Changes to a minibinder against a sirtuin-type deacetylase domain

The target was a deacetylase sirtuin-type domain-containing protein from Lactobacillales.

Target sequence: MKQTTEIWRTAQQSGTEADRLRSLITEADATVIGIGAGMPAADGFMYTGPRFEKPFADFIEKYHFYDMLQGFLADFEDWSEYWAFESRFVLLNGIEQPEGKLYHHFQQFLDGQKVNYTIINTNGDNTLEKAHFDRDRVFNYQGQYSRLQCSKFCTPVTYRNDDLIRQMVRDQRNMRVPEDLIPRCPNCGAPLEVNKRTDAGMVEDAEWHRESTLYHQFIDKWAGKKVLFLEIGVGNTTPWIIRQPFWRMTSQNPNARYVMVNQKDYQILEAVQNQSFRLTQDMNDIIGNL

Starting binder sequence: MSVEEEIVKQFEEQVDEFLESGNIEKIKRIAGIPETEDREELKKKILKVAREIAKEKGKDVNYAIYLLYLRSKGGLSRVFSRIFRI

Predicted complex (target, then binder):
């Protein structure tokens, strides 16, 4: 009978879902955190409702978009229309995004408890940056909306120009950005686009590779130890990034535990069910009460 | 059953989420059955298309389902449309 098994089991049996999660995090040797779109949504950064409908009313009228992500990924008429939408999107979900209260609280808890953790993030927003998470602990797998890449992928470099994004939002008329504001790749002259993962690909720059290296080194260092794989607000659209690797790693380590924080009742892999915890309350009541 | 086989079985949840959040008329065209009202037939066809894309691109089927999801949301290139006859 293992000491690790008793500790995990005791934490499972007590308190609110916040209390149970706190015990698991503080008792783990290492915590690997996967963050999906549910977390920024819980902090009020919705891709639907008034936050979408008000700033994008003209695009919604023209294209009948049902959420902001559909617009973000749409084929527009040309680069002038592309940047009219995308500059607003980048401003709202990156450059001018406020610090989220839920993210702030979570960062304070992890720092205050001196938790040994790493984060893999599938969101492209600036929520983690705005809440002052340590850059060495964050892997932004899906890129960052505030960064720009060559539309022909000619170099492994991304760019940032917040003032240009602000100018595009300010100077656009009738869903079009002036042609002279469209950013150009300094290497090949092709238009720049938002750093995002599509069927065409994504530029993975030096910082992306550094983040990936640090994330995987953390996993390798703690392999076989009391590792908590904590999934927060992860949907099922890109399961190979967080959910499936967490299940795989949990199955390979009898000392590991897996926690799903999600109101949606996703099926947990049978092979890891005996190592898993499902927290289904409002994420603000779970993460917010840590 | 191996962990990998069990993981592959879970990709049906991904297709359900795809069907719930995507543009249903684009999804029907991607599946090659634009007039269907049978959700299970639609799921089977989407999985078939995803397996073909995965084989062609040398990727796993979950990556292929994600590409189809992006297509159903919009923002897919015209080159992608020609490849999949949409």
């Amino acid at each position: 009978m293992k000491q690790t098994t008793e500790i995990w089991r005791t934490a499972q049996q007590s308190g609110t879902e916040a209390d149970r999660l706190r015990s698991l995090i503080t008792e783990a040797d290492a915590t690997v955190i996967g963050i999906g779109a549910g977390m920024p949504a819980a902090d009020g950064f919705m891709y639907t409702g008034p936050r979408f409908e008000k700033p994008f009313a003209d695009f919604i009228e023209k294209y009948h978009f049902y959420d902001m992500l559909q617009g973000f990924l749409a084929d527009f008429e040309d680069w002038s229309e592309y940047w009219a939408f995308e500059s607003r999107f980048v401003l709202l979900n990156g450059i001018e995004q406020p610090e989220g209260k839920l993210y702030h609280h979570f960062q304070q808890f992890l720092d205050g408890q001196k938790v040994n953790y790493t984060i893999i993030n599938t969101n492209g927003d600036n929520t983690l940056e705005k809440a002052h998470f340590d850059r060495d602990r964050v892997f932004n797998y899906q890129g960052q909306y505030s960064r720009l890449q060559c539309s022909k992928f000619c170099t492994p470099v991304t760019y940032r120009n917040d003032d240009l994004i602000r100018q595009m939002v300010r100077d656009q008329r009738n869903m079009r950005v002036p042609e002279d504001l469209i950013p150009r790749c300094p290497n090949c002259g092709a238009p720049l686009e938002v750093n995002k993962r599509t069927d065409a690909g994504m530029v993975e720059d030096a910082e992306w590779h550094r983040e990936s290296t640090l994330y995987h080194q953390f996993i390798d260092k703690w392999a076989g130890k009391k590792v908590l794989f904590l999934e927060i607000g992860v949907g099922n659209t890109t399961p190979w990034i967080i959910r499936q690797p967490f299940w795989r790693m949990t199955s390979q380590n009898p000392n590991a535990r897996y926690v799903m924080v999600n109101q949606k009742d996703y099926q947990i892999l049978e092979a890891v069910q005996n190592q898993s915890f499902r927290l289904t309350q409002d994420m603000n009541d779970i993460i917010g009460n840590l | 059953m191996s962990v990998e086989e069990e993981i592959v079985k879970q990709f049906e949840e991904q297709v359900d989420e795809f069907l719930e959040s995507g543009n249903i008329e684009k999804i029907k065209r991607i599946a090659g059955i634009p007039e269907t009202e049978d959700r299970e037939e639609l799921k089977k066809k989407i999985l078939k298309v995803a397996r073909e894309i995965a084989k062609e691109k040398g990727k796993d089927v979950n990556y292929a389902i994600y590409l189809l999801y992006l297509r159903s949301k919009g923002g897919l290139s015209r080159v992608f449309s020609r490849i999949f006859r949409i």

All structures and outcomes here were computed rather than measured, and real binding may differ.

1. The first mutant had leucine in place of Glu17, in the binder's first helix. Its parent, the starting design, had no reliable placement on the target, so no contacts could be assigned. The change was predicted to be detrimental. The mutant was equally unplaced, leaving the cost of trading an acid for a hydrocarbon unexplained.

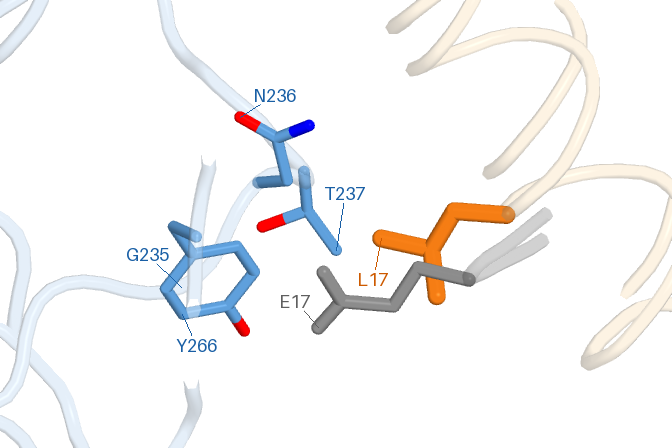
Leucine in place of Glu17 near target Asn236, Thr237 and Tyr266, with the old side chain gray, the new one orange and target residues blue. These views use one predicted model apiece and draw its polar contacts as dashes; some don't hold up in repeat predictions, and the text doesn't count them.

2. Glutamine in place of Asn23, in a loop, accompanied alanine in place of Ser77, in helix 5. Neither original had known contacts. Introducing the pair decreased predicted affinity. No dependable complex emerged to show whether the longer amide or the missing hydroxyl mattered.

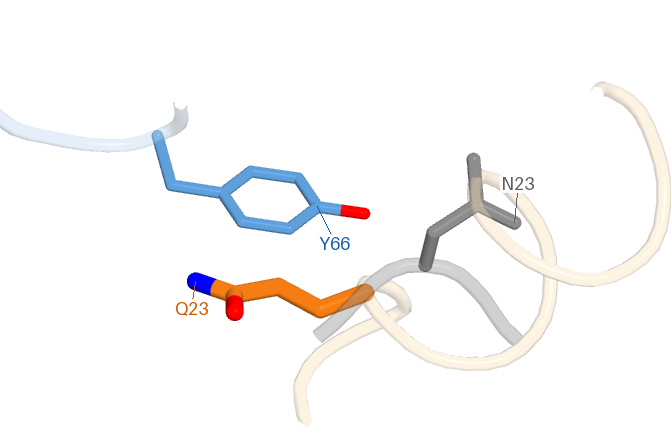
Glutamine in place of Asn23 near target Tyr66, with the old binder superimposed on the new pose.

3. Alanine stood in place of both Glu6 and Ile7, helix 1 neighbors with no established partners. In the model, this appeared to compromise binding. Both side chains shrank, but the position of the binder remained uncertain and neither could be blamed.

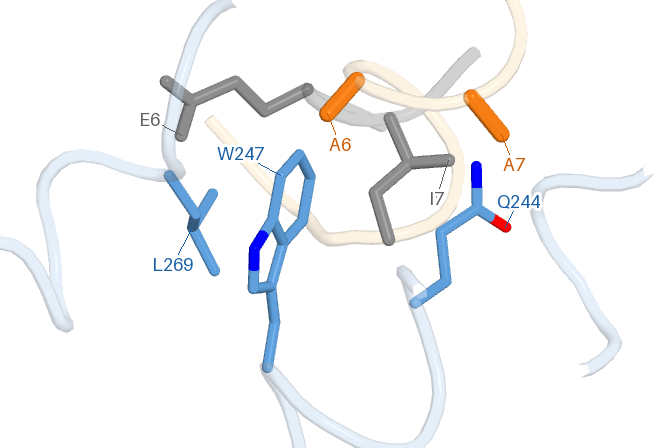
Alanines in place of Glu6 and Ile7 near target Gln244, Trp247 and Leu269, with the old binder superimposed.

4. Glutamine in place of Glu17, still without assigned contacts, kept the shape and removed the charge. Predicted affinity fell relative to the parent. No clear pose formed, but since leucine had also fared worse, the carboxylate itself may have mattered.

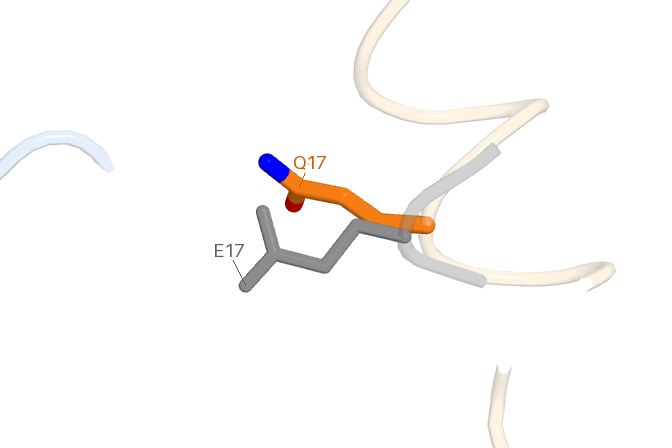
Glutamine in place of Glu17, with the old binder superimposed and no target residue close enough to draw.

5. Alanine in place of Glu13 trimmed a helix 1 acid whose partners were unknown. The computed verdict was unfavorable. The mutant found no settled position, so contacts offered no explanation.

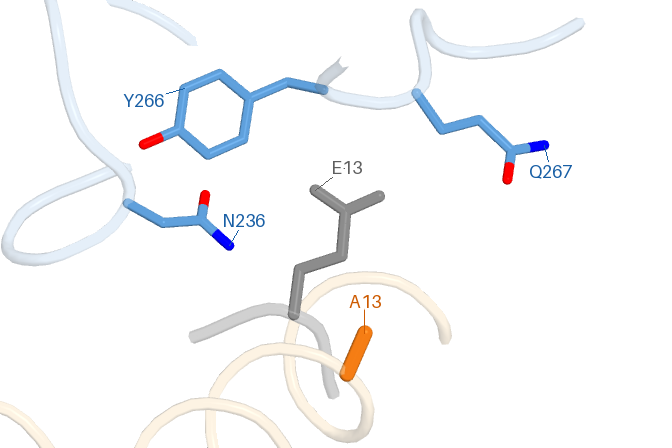
Alanine in place of Glu13 near target Asn236, Tyr266 and Gln267.

6. Asparagine in place of Glu6 and isoleucine in place of Glu13 removed two helix 1 acids, neither with defined contacts. Together they lowered expected affinity. The complex stayed unresolved, and the two effects could not be separated.

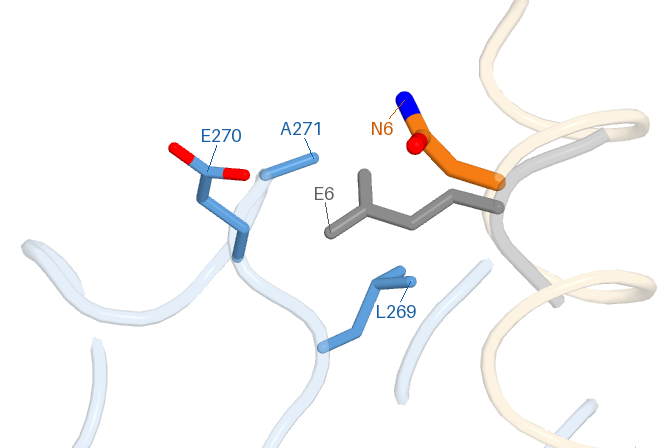
Asparagine in place of Glu6 near target Leu269, Glu270 and Ala271.

7. Aspartate in place of Glu4, in helix 1, came with glutamate in place of Lys73, in helix 4. Neither original had a known partner. Modelled binding appeared to suffer. Without a trustworthy pose, the shorter acid and the reversed charge were both suspects.

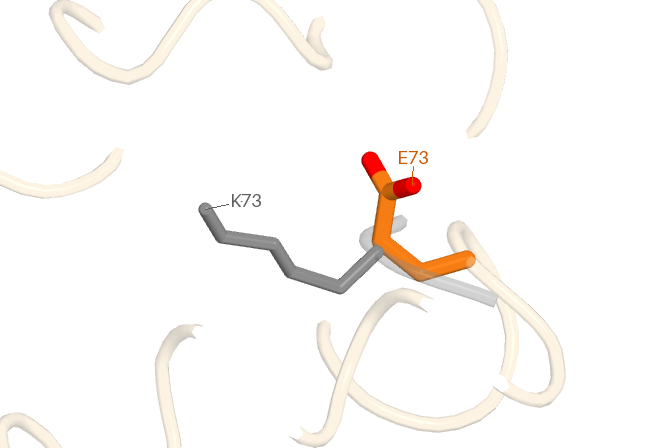
Glutamate in place of Lys73, with the old binder superimposed and no target residue within drawing range.

8. Aspartate in place of Glu13, whose contacts remained unknown, shortened the side chain but kept its charge. Predicted affinity stayed about level, and the starting design remained the parent. Docking was still uncertain, though the contrast with alanine and isoleucine hinted that an acid suited this position.

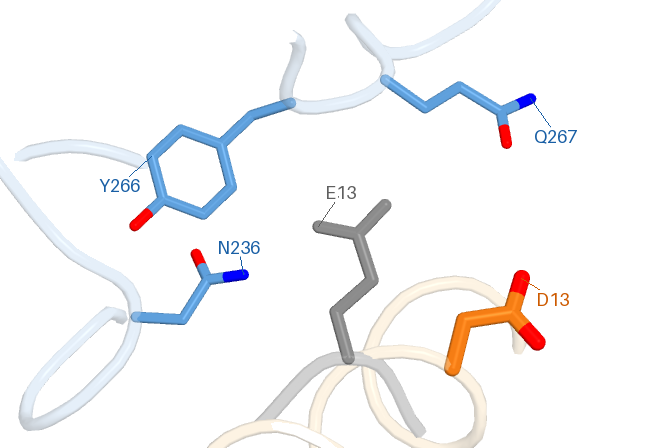
Aspartate in place of Glu13 near target Asn236, Tyr266 and Gln267.

9. Glycine in place of Asn62 was combined with methionine in place of Lys73, both helix 4 positions without assigned contacts. The pair was predicted to be beneficial and was carried forward. A credible complex now appeared, with Met73 against target Gln70 and Leu73, and Gly62 grazing target Trp240. Uncharged methionine plausibly suited the leucine better than lysine or glutamate, while glycine may have made room for the tryptophan. Neither change was tested alone.

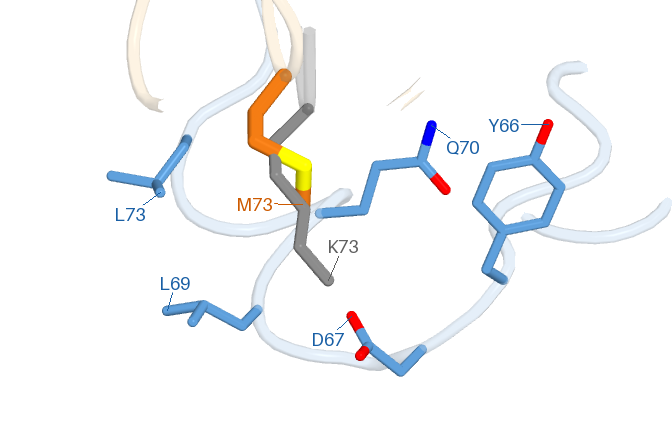
Methionine in place of Lys73 near target Leu69, Gln70 and Leu73.

10. Glutamine in place of Glu17 returned, alongside aspartate in place of Ile86 at the binder's tail. Glu17 had lain against target Asn236, hydrogen bonding to its backbone and to target Tyr266; Ile86 had no lasting contact. These changes decreased predicted affinity. The defined pose vanished, perhaps because an amide accepts hydrogen bonds less strongly than a carboxylate, although Asp86 could have contributed.

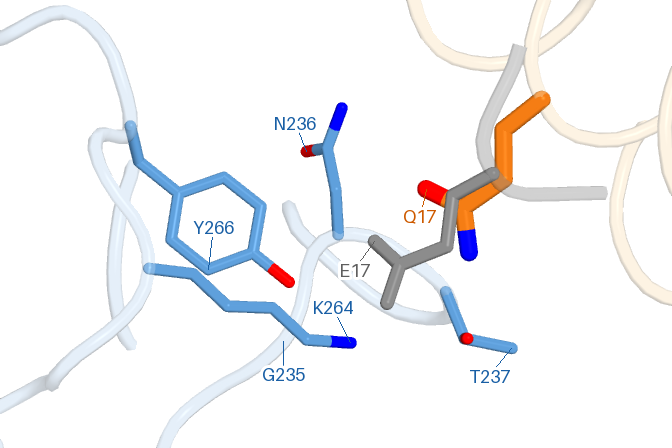
Glutamine in place of Glu17 near target Asn236, Thr237 and Tyr266.

11. Tyrosine in place of Val3, in helix 1, accompanied lysine in place of Ser81, in helix 5. Val3 had rested on target Arg248 and Leu269, while Ser81 had no regular partner. The model suggested weaker binding. The binder lost its clear placement, possibly because the ring crowded the valine's site, but the lysine was not excluded.

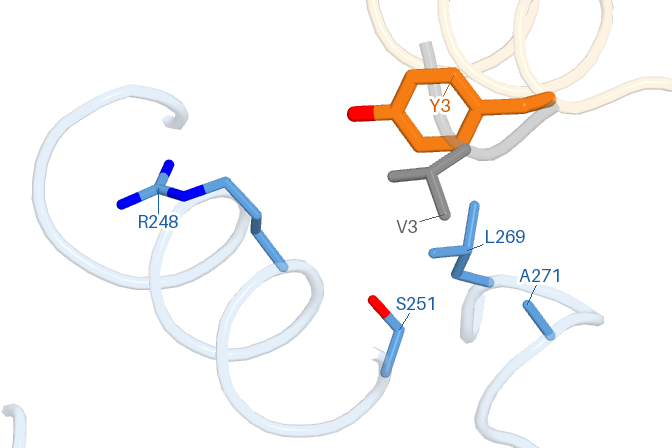
Tyrosine in place of Val3 near target Arg248, Leu269 and Ala271.

12. Asparagine in place of Gln10 shortened a helix 1 side chain that had packed against target Trp247. Predicted affinity rose, and this mutant became the parent. Asn10 kept that packing and added a hydrogen bond to target Gln244, suggesting that the shorter reach positioned its amide better.

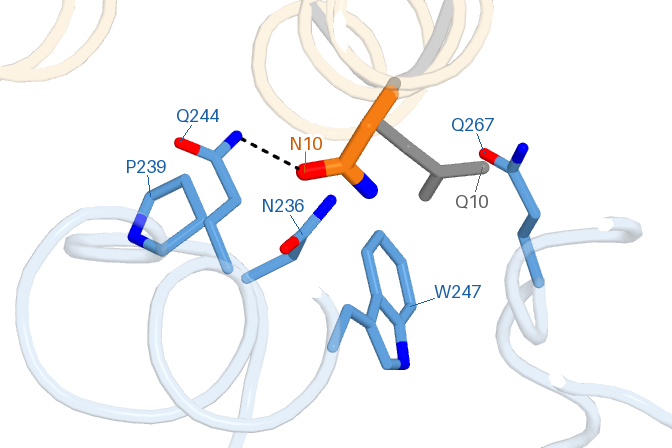
Asparagine in place of Gln10 near target Asn236, Gln244, Trp247 and Gln267.

13. Tyrosine in place of Phe11, in helix 1, joined lysine in place of Leu76, in helix 5. Phe11 had leaned on target Gln244, and Leu76 on target Thr198. The computed verdict was favorable, and both changes were kept. Tyr11 added a hydrogen bond to Gln244 while retaining the packing. Lys76 lay against target Asp75 and bonded to it through the binder's backbone, and Asn10 gained hydrogen bonds to target Asn236 and Gln267. The richer polar network probably helped, though neither change could claim sole credit.

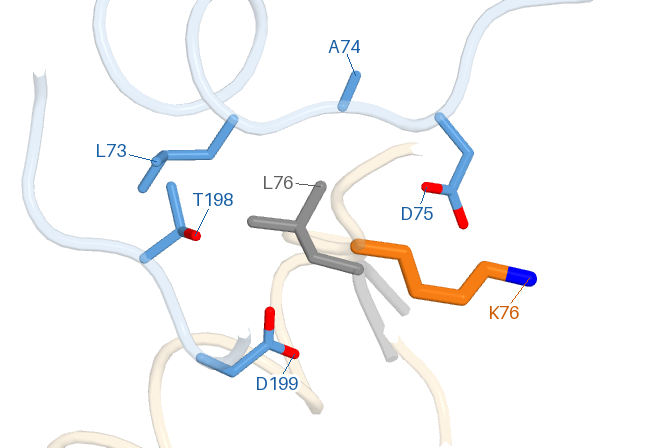
Lysine in place of Leu76 near target Asp75, Thr198 and Asp199.

14. Glutamine in place of Gly74 added a side chain to a binder loop that had brushed target Leu73, Ala74 and Asp75. Expected affinity was essentially unchanged, and the parent was retained. Gln74 only skimmed target Leu73, Asp75, Thr198 and Asp199. The binder shifted, losing the packing of Val3 on target Leu269 and the bond from Asn10 to target Gln267, so the extra reach apparently brought no net gain.

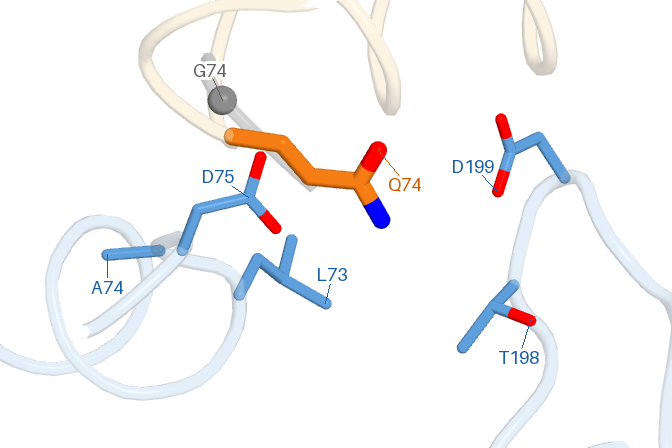
Glutamine in place of Gly74 near target Leu73, Asp75, Thr198 and Asp199.

15. Isoleucine in place of Phe18 altered a helix 1 position with no persistent target contact. This appeared to boost modelled binding and was adopted. Ile18 met target Thr237 only lightly, but binder Gln14 now packed against that threonine and Glu17 hydrogen bonded to its backbone. Removing the ring may have let the helix settle closer to this target loop.

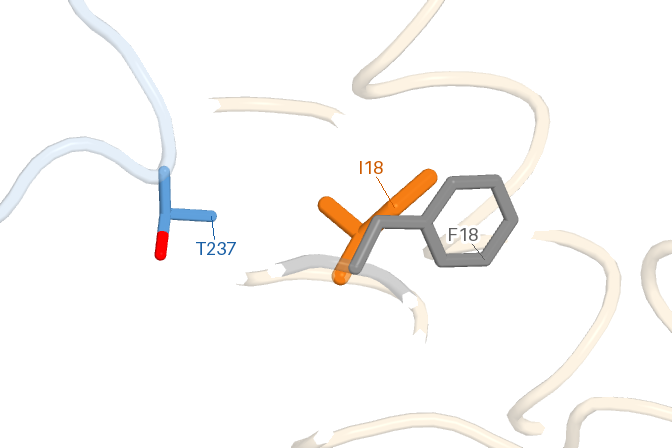
Isoleucine in place of Phe18 near target Thr237.

16. Phenylalanine in place of Tyr11 was paired with glutamate in place of Leu70, in helix 4. Tyr11 had packed and hydrogen bonded with target Gln244, and Leu70 had covered target Leu73 and Thr198. Predicted affinity fell, so the parent stood. Phe11 lost the hydrogen bond, while Glu70 left Leu73 and approached the like charge of target Asp199. Binder Asn10 also lost its bonds to target Asn236. These costs presumably outweighed the gains, which included a salt bridge from binder Glu20 to target Lys264.

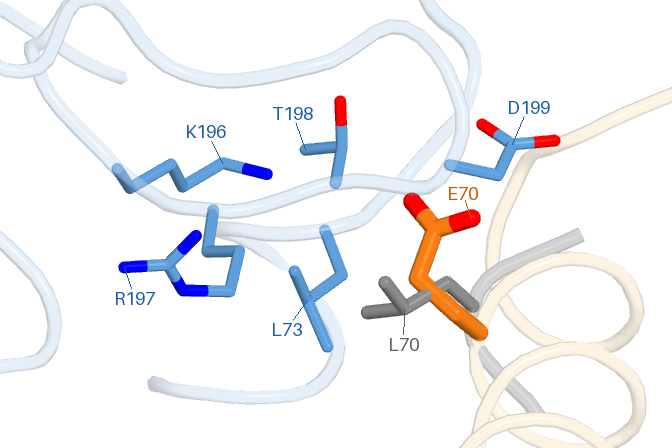
Glutamate in place of Leu70 near target Leu73, Thr198 and Asp199.

17. Isoleucine in place of Val3 enlarged a residue that now made only glancing contact with target Leu269. The change was predicted to be inconsequential and was not kept. Ile3 packed against target Trp247, Arg248, Leu269 and Ala271, but binder Ile7 left Trp247 for Arg248 and Leu269, and backbone hydrogen bonds from binder Glu6 and Asn10 disappeared. Gains and losses seemed to cancel.

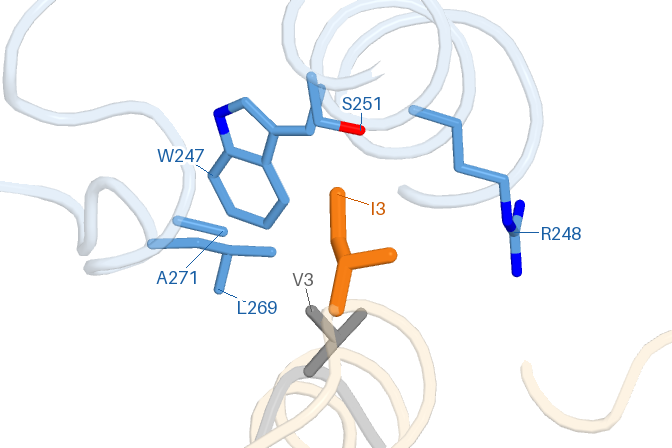
Isoleucine in place of Val3 near target Trp247, Arg248, Leu269 and Ala271.

The best design was mutant 15, carrying Asn10, Tyr11, Ile18, Gly62, Met73 and Lys76. It was predicted to be far better than the start, with a confidently modelled interface.

Final binder sequence: MSVEEEIVKNYEEQVDEILESGNIEKIKRIAGIPETEDREELKKKILKVAREIAKEKGKDVGYAIYLLYLRSMGGKSRVFSRIFRI

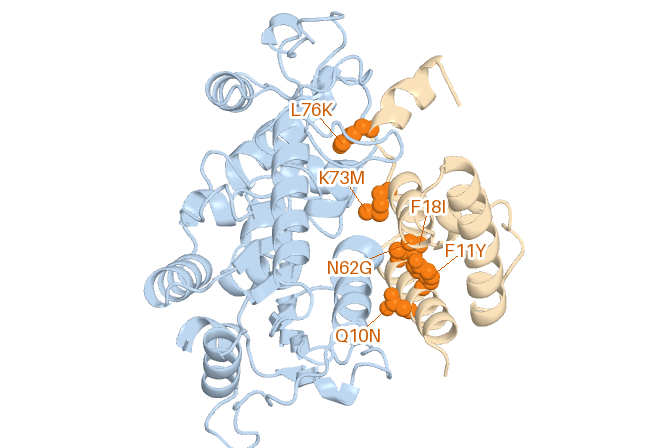
The final complex, with the target pale blue, the binder pale orange and side chains that differ from the start as orange spheres.

Along binder helix 1, the predictions favored hydrogen bonding side chains: a short amide at position 10 among target Asn236, Gln244 and Gln267, tyrosine at 11 against Gln244, and glutamate at 17 reaching the Asn236 and Thr237 backbone and Tyr266. Binder Glu6, Ile7 and Gln14 supported this face, and isoleucine was preferred to phenylalanine at 18.

On helix 4, the favored design set Tyr63 and Tyr66 against target Trp240 with glycine at 62, nonpolar Leu70 and Met73 against target Leu73, and Arg71 in a salt bridge with target Asp199. Nearby, binder Lys76 and Arg78 lay against target Asp75.

The predictions argued against removing the acids at binder positions 13 and 17. Less certainly, since these came from paired changes, they disfavored acids at 70 or 73, tyrosine at 3 and loss of the hydroxyl at 11.